Engineer: What surface does this minibinder cover?

Analyst: A patch of strands and loops on a bacterial SnoaL-like domain-containing protein, mixing charged and hydrophobic side chains. The 79-residue binder meets it with its second helix and the preceding loop. All structures and binding effects here are computed, not measured.

Engineer: The target sequence is: MNHEIDRLLARQACLDLVLRAAAFADAGDAQALAQLFAEDGQLQRPGGEVLGGRAAIAAAYSRRPAGRMTRHLVTNTLVELQGPDRASARSQVLLWSCDEADAITPHGRPAQPRQLVGEFDDIFGRSPEGHWLITRRVARFVMYRDLPGT

The starting binder is: NIIERLERAARETKDATDREIQAEYDAAMRELDKKFGKDGPMTQERSEADEEAWLAKRRAERAAQRVYDEAMDIIRGRR

Backbone model:
């Protein structure tokens, strides 16, 4: 077995989890987001309680404000393999949001003036079936920018 | 000309409404600063409250725009 190929595939699978989590959050698909976590996986949102297990994660992400539309632009993800069944990553996130009820102009919808930069600290585990899952995510906001008036 | 005066009055009414909406939003943001602490950490709860205030402002602004657009249609004979 080529260990270099296995390491590449593991790194890619972990990166895919990070990107899919952002996509499902933006799509409002709380169930799909929760399925990216281990059954007993943990997620802690900024300043919040630890959400333990898929049901708690799905419930929390189903309660987003009505009309909120987001784009989690995930970047600078650095995956570190810590064995055949364990990895970690830190990602940086640019968070843009707007009101879905706004009409789309040729330039898009107007965005919320508060722009946020966040970070994810992720731990991944490989299941006995060989699937990579997020076992723990800690999210935080690290900086913001307020754009001038509207 | 009467049309131009009506258009100016509609625009001035819209501008006054927008200033009121902005003042309400600014007041809501000040209340959030009091509740969460101006220098406190940005948490999920605070971020969601900020977004709720912004969404409320957007709803009011869309309503004001609809009123203005209807007034302009009437003034210009486009009902």
């Amino acid at each position: 077995m080529n260990h270099e190929i296995d390491r590449l595939l593991a790194r890619q699978a972990c990166l895919d989890l990070v990107l899919r989590a952002a996509a499902f959050a933006d799509a409002g698909d709380a169930q799909a987001l929760a399925q990216l976590f281990a059954e007993d996986g943990q997620l802690q949102r900024p300043g919040g309680e630890v959400l333990g297990g898929r049901a708690a994660i799905a419930a929390a992400y189903s309660r987003r404000p009505a009309g909120r539309m987001t784009r989690h632009l995930v970047t600078n993800t650095l995956v570190e393999l810590q064995g055949p069944d364990r990895a970690s990553a830190r990602s940086q996130v640019l968070l843009w949001s707007c009101d879905e009820a706004d009409a789309i102009t040729p330039h898009g919808r107007p965005a919320q003036p508060r722009q946020l930069v966040g970070e994810f600290d992720d731990i991944f585990g490989r299941s006995p079936e060989g699937h990579w899952l997020i076992t723990r995510r800690v999210a935080r906001f690290v900086m913001y920018r307020d754009l001038p008036g509207t | 000309n009467i049309i131009e005066r009506l258009e100016r009055a509609a625009r001035e009414t819209k501008d006054a409404t927008d200033r009121e909406i902005q003042a309400e939003y600014d007041a809501a943001m000040r209340e959030l600063d009091k509740k969460f602490g101006k220098d406190g950490p940005m948490t999920q709860e605070r971020s969601e409250a900020d977004e709720e205030a912004w969404l409320a402002k957007r709803r009011a602004e869309r309503a004001a725009q609809r009123v203005y657009d209807e007034a302009m249609d009437i003034i210009r004979g486009r009902r």

My first claim is that Glu51→Ser in the binder impairs recognition. True?

Analyst: Not true; predicted recognition improves. On the second helix, Glu51 forms a salt bridge with target Arg68, whereas serine hydrogen-bonds to both Arg68 and Gln112. Neighbours gain contacts with target Pro65 and Gly67, suggesting the shorter side chain lets the helix settle closer. This mutant becomes the current lead.

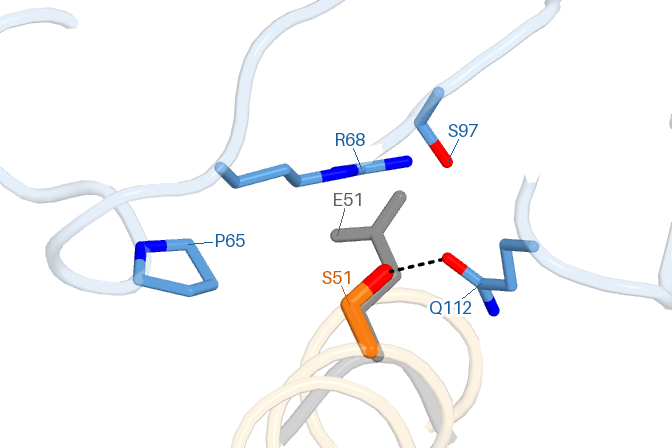
Glu51→Ser near target Arg68 and Gln112, with the old side chain gray, the new one orange and target residues blue. In every panel, a dashed line is a polar contact in that particular model; the description keeps to bonds found in a majority of the models.

Engineer: Does Arg46→Gln with Asp50→Met reduce affinity?

Analyst: No, predicted affinity seems steady, so the current lead stays. Both positions face target Arg114. Gln46 removes a repulsion while Met50 trades a salt bridge for packing, so the effects may cancel.

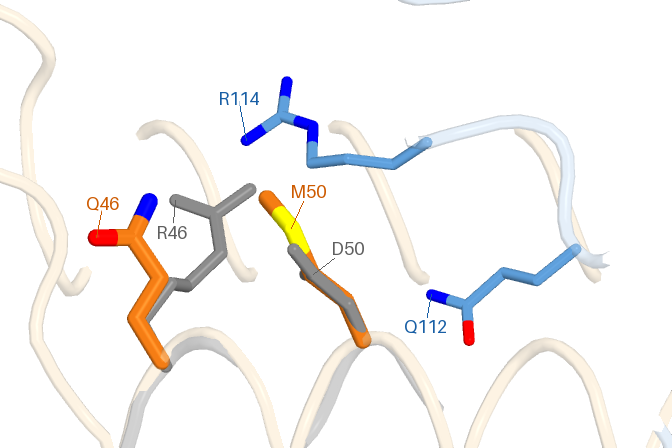
Arg46→Gln and Asp50→Met near target Gln112 and Arg114.

Engineer: True or false: Trp54→Gln with Leu55→Gly strengthens binding.

Analyst: False; predicted binding gets far weaker. In the current lead, Trp54 rests against target Ala111, Gln112 and Pro113, and Leu55 against Gly67, Arg68 and Asp99. The mutant cannot be placed reliably, plausibly because so much packing surface disappears.

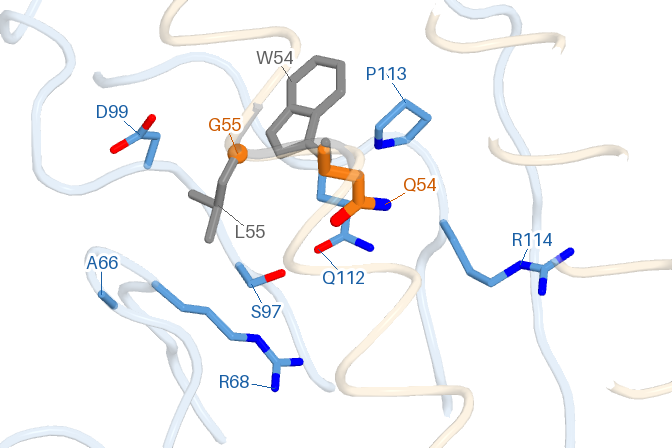
Trp54→Gln and Leu55→Gly, overlaid on the earlier pose, near target Arg68, Asp99 and Pro113.

Engineer: With Gln22→Tyr and Leu55→Phe, would the binder hold on more firmly?

Analyst: No, less firmly, by prediction. Position 22, on the first helix, makes no lasting contact either way. Phe55 exchanges target Gly67 for Cys98, and neighbours lose packing against target Pro65 and Arg68, perhaps because the ring displaces the helix.

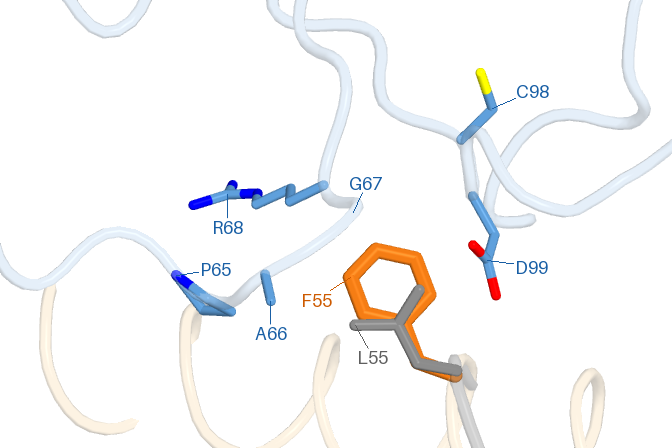
Leu55→Phe near target Gly67, Arg68 and Cys98.

Engineer: Arg58→Leu with Arg62→Ile would impair recognition. True?

Analyst: True, predicted recognition is severely impaired, with no dependable binding arrangement. Binder Arg58 forms a salt bridge with target Asp102, and Arg62 with both Asp99 and Asp102. Hydrophobic replacements presumably leave this acidic patch without partners.

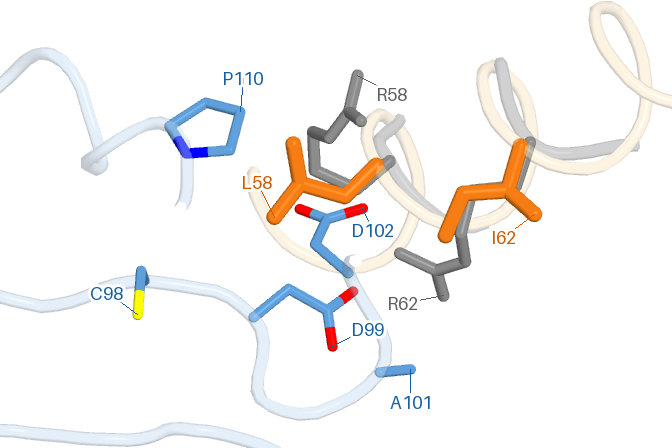
Arg58→Leu and Arg62→Ile, overlaid on the earlier pose, near target Asp99 and Asp102.

Engineer: Does Thr43→Glu with Ser51→Asp reduce affinity?

Analyst: Yes, computed affinity drops sharply. Binder loop position 43 shifts from target Gly47 to Pro46. Asp51 pairs with target Arg68 and still hydrogen-bonds to Gln112, which hardly explains the drop. Packing lost elsewhere, against target Pro65, Gly67 and Arg114, may matter, but neither substitution can be singled out.

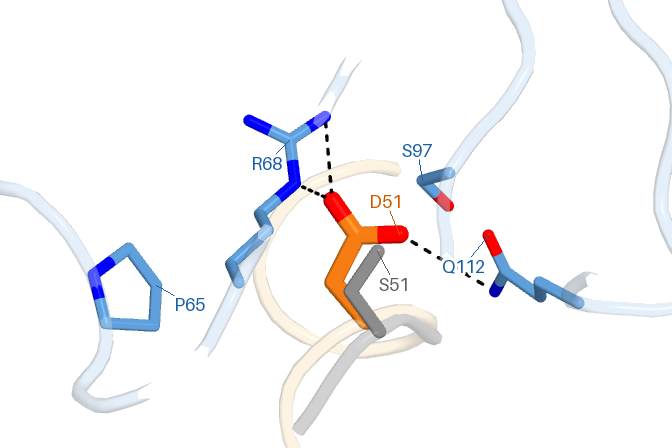
Ser51→Asp near target Arg68 and Gln112.

Engineer: True or false: Trp54→Thr with Leu55→Phe strengthens binding.

Analyst: False; modelled binding is far weaker, and the binder's placement is uncertain. The earlier Phe55 mutant suffers less, which suggests threonine cannot replace tryptophan's broad contact with the target loop around Pro113.

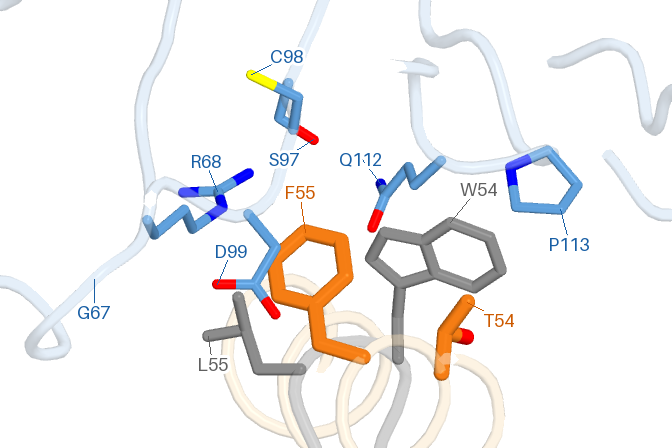
Trp54→Thr and Leu55→Phe near target Arg68, Gln112 and Pro113.

Engineer: Would Lys57→Arg with Arg58→Ile give a firmer hold?

Analyst: No, a much looser one is predicted. Neither residue at binder position 57 engages the target steadily. Ile58 still touches target Asp99 but loses the salt bridge to Asp102, and binder Leu55 loses packing. A new salt bridge from binder Arg59 to target Asp99 apparently cannot compensate.

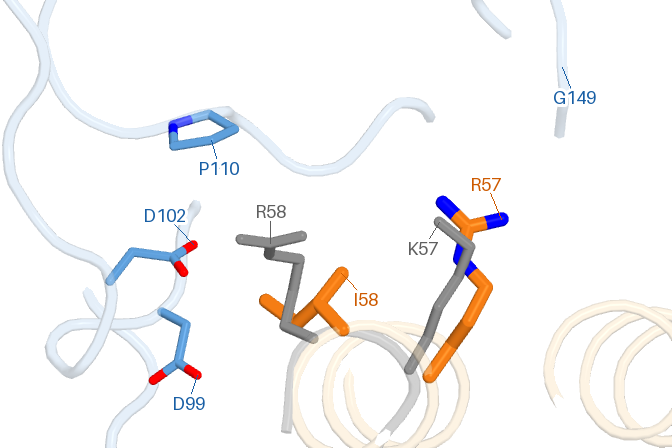
Lys57→Arg and Arg58→Ile near target Asp99 and Asp102.

Engineer: Leu55→Pro with Arg58→Leu would impair recognition. True?

Analyst: True, predicted recognition suffers greatly, and no convincing complex emerges. Proline may distort the helix where Leu55 meets the target, and Leu58 has no charge to offer target Asp102.

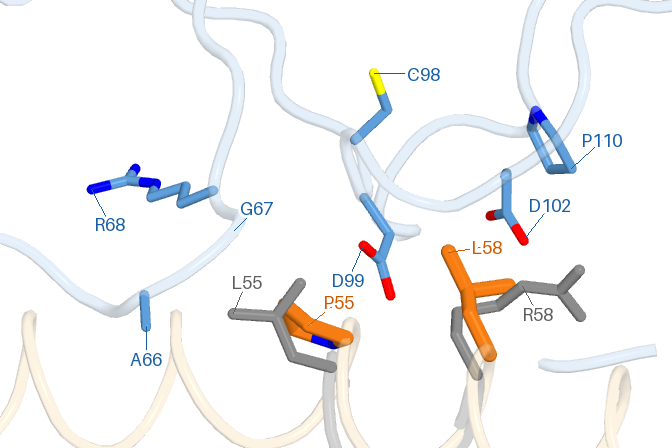
Leu55→Pro and Arg58→Leu, overlaid on the earlier pose, near target Arg68, Asp99 and Asp102.

Engineer: Does Met42→Pro with Arg58→Asn reduce affinity?

Analyst: Yes, predicted affinity decreases. From the binder's loop, Met42 reaches target Arg114, Leu116 and Phe141; proline reaches only Phe141. Asn58 hydrogen-bonds to target Asp99 and Asp102 but gives up the salt bridge. Either loss could contribute.

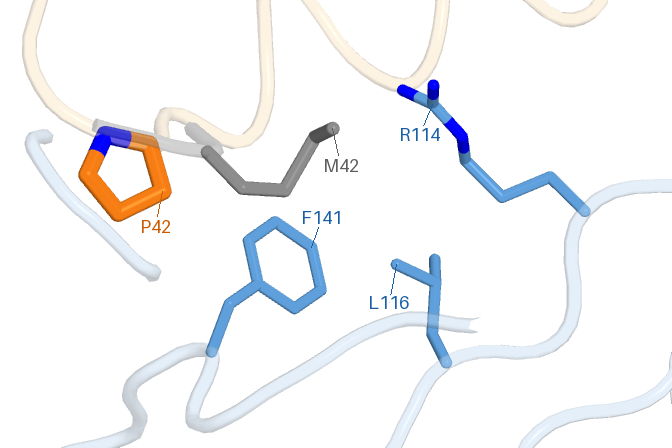
Met42→Pro near target Arg114, Leu116 and Phe141.

Engineer: True or false: Leu55→Tyr alone strengthens binding.

Analyst: False; computed binding gets weaker. Like phenylalanine, tyrosine touches target Cys98 instead of Gly67. Binder Ser51 also loses its hold on target Arg68, so an aromatic ring seems too bulky here.

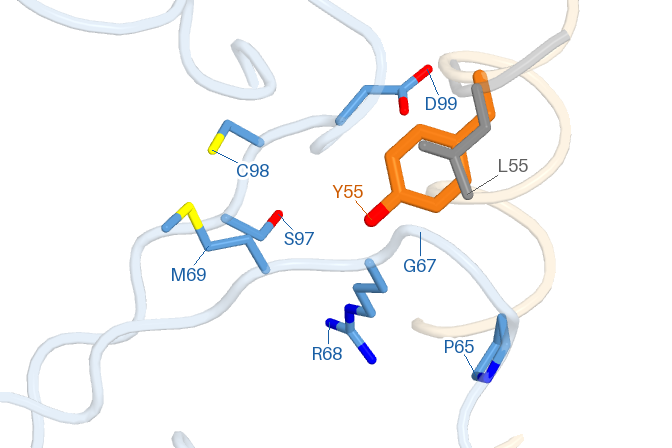
Leu55→Tyr near target Gly67, Arg68 and Cys98.

Engineer: If the current lead carried both Gln44→Pro and Leu55→Tyr, would it hold on more firmly?

Analyst: No, far less firmly in the prediction, with no reliable placement. Binder Gln44 normally touches target Arg45 and shares a backbone hydrogen bond with Pro46. Since Tyr55 alone costs less, proline probably adds harm, perhaps by disrupting that bond.

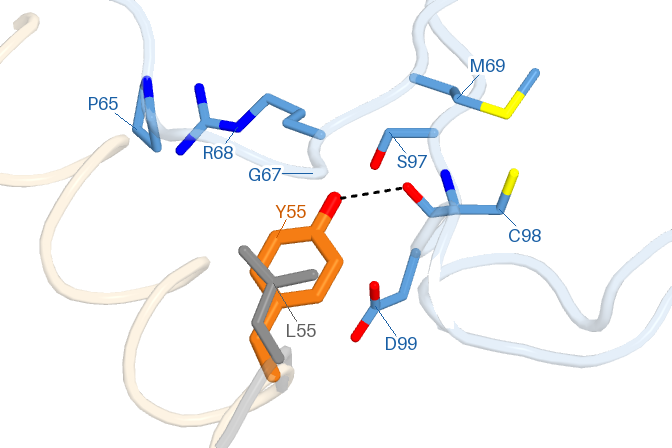
Leu55→Tyr near target Arg68, Cys98 and Asp99.

Engineer: Ser47→His with Glu48→Asp would impair recognition. True?

Analyst: Not true; recognition is predicted to improve. Early in the second helix, Ser47 touches only target Phe141, while histidine also reaches Leu95 and Leu116 and hydrogen-bonds to Arg68. Binder Asp48 keeps the contact with target Pro65 and adds a salt bridge to Arg68. Either could help, and both enter the current lead.

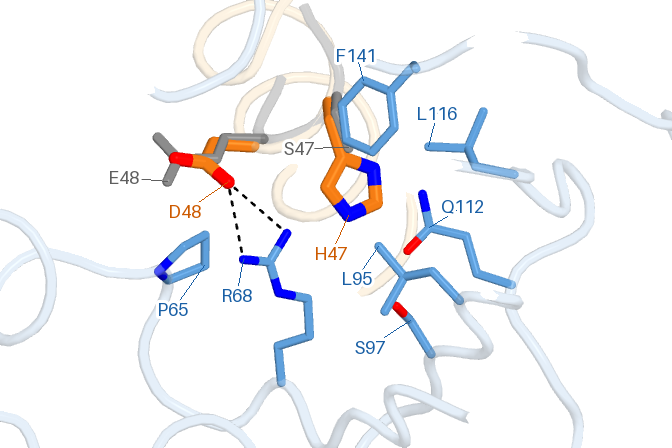
Ser47→His and Glu48→Asp near target Arg68, Leu95, Leu116 and Phe141.

Engineer: Does His47→Glu with Glu52→Gln reduce affinity?

Analyst: Yes, modelled affinity decreases. Glu47 loses target Leu95 and forms a salt bridge with Arg68, while binder Asp48 loses its own, so the two acids may compete. Binder position 52 touches target Pro65 either way.

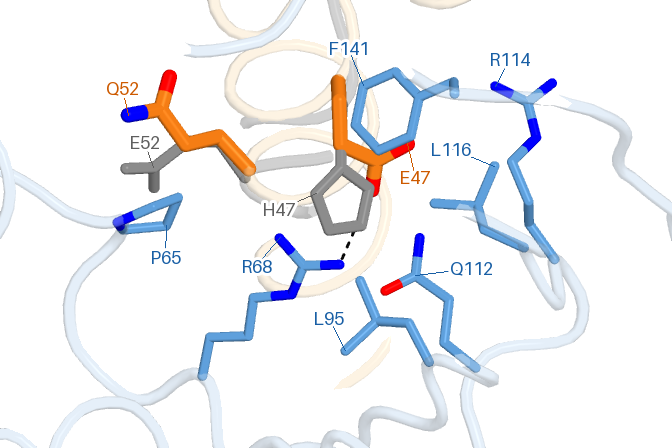
His47→Glu and Glu52→Gln near target Pro65, Arg68 and Leu95.

Engineer: True or false: Gln22→Leu with Met42→Phe strengthens binding.

Analyst: True, predicted binding improves. Position 22 only grazes target Thr150, before and after. Met42 in this background touches target Arg114 and Phe141, and phenylalanine adds Leu116. Binder Trp54 gains target Cys98 and Asp99, though His47 loses target Leu95. Fuller hydrophobic coverage is a plausible cause, but neither substitution is tested alone. Both join the current lead.

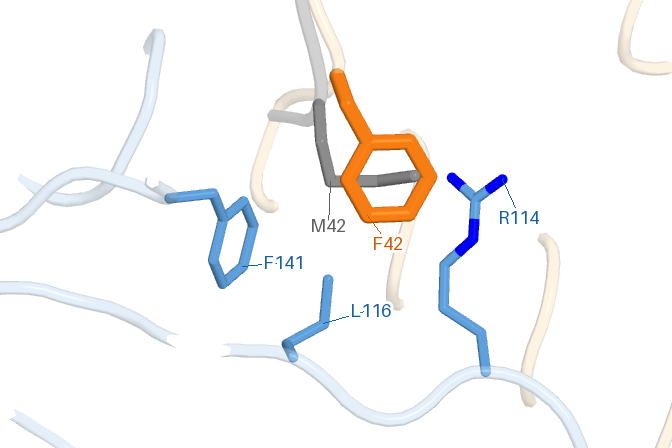
Met42→Phe near target Arg114, Leu116 and Phe141.

Engineer: Would Ser51→Met make the binder hold on more firmly?

Analyst: No, the expected hold is far weaker. Methionine lies against target Pro65, Arg68 and Gln112 but loses serine's hydrogen bonds to the latter two. Given the glutamate and aspartate results too, this site seems to prefer something small, polar and uncharged.

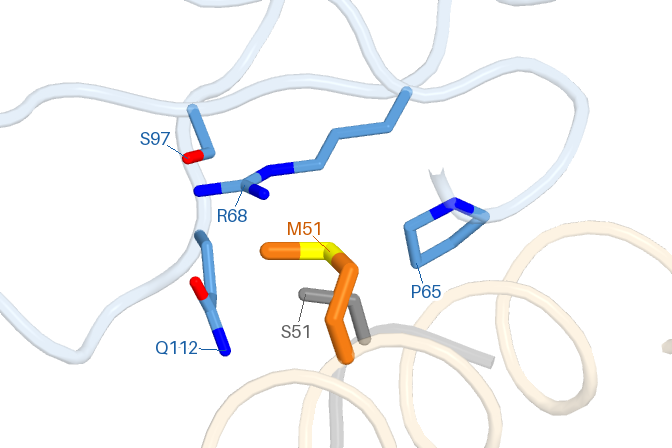
Ser51→Met near target Pro65, Arg68 and Gln112.

Engineer: Which design comes out best?

Analyst: The one carrying Gln22→Leu, Met42→Phe, Ser47→His, Glu48→Asp and Glu51→Ser. It is predicted to bind far better than the start, with a confidently modelled interface. Its sequence is: NIIERLERAARETKDATDREILAEYDAAMRELDKKFGKDGPFTQERHDADSEAWLAKRRAERAAQRVYDEAMDIIRGRR

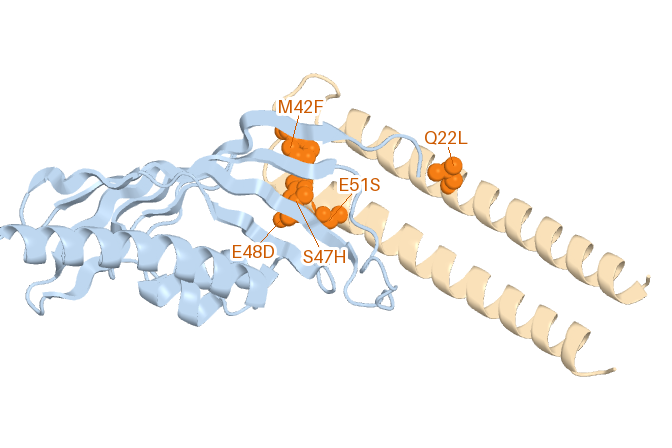
The final complex, with the target pale blue, the binder pale orange and side chains that differ from the start as orange spheres.

Engineer: So what does this target want from a binder?

Analyst: The predictions favor rings at binder positions 42 and 47, phenylalanine and histidine, over target Leu116 and Phe141. Around target Arg68, they favor an acidic Asp48 and a small, hydrogen-bonding Ser51. Further along the binder, Trp54 and Leu55 supply packing, while Arg58 and Arg62 complement target Asp99 and Asp102.

They disfavor long or acidic side chains at 51, small replacements at 54, aromatics at 55, prolines at the interface and removing those arginines' charges. The evidence is most direct at 51 and 55; the other preferences are inferred from paired substitutions.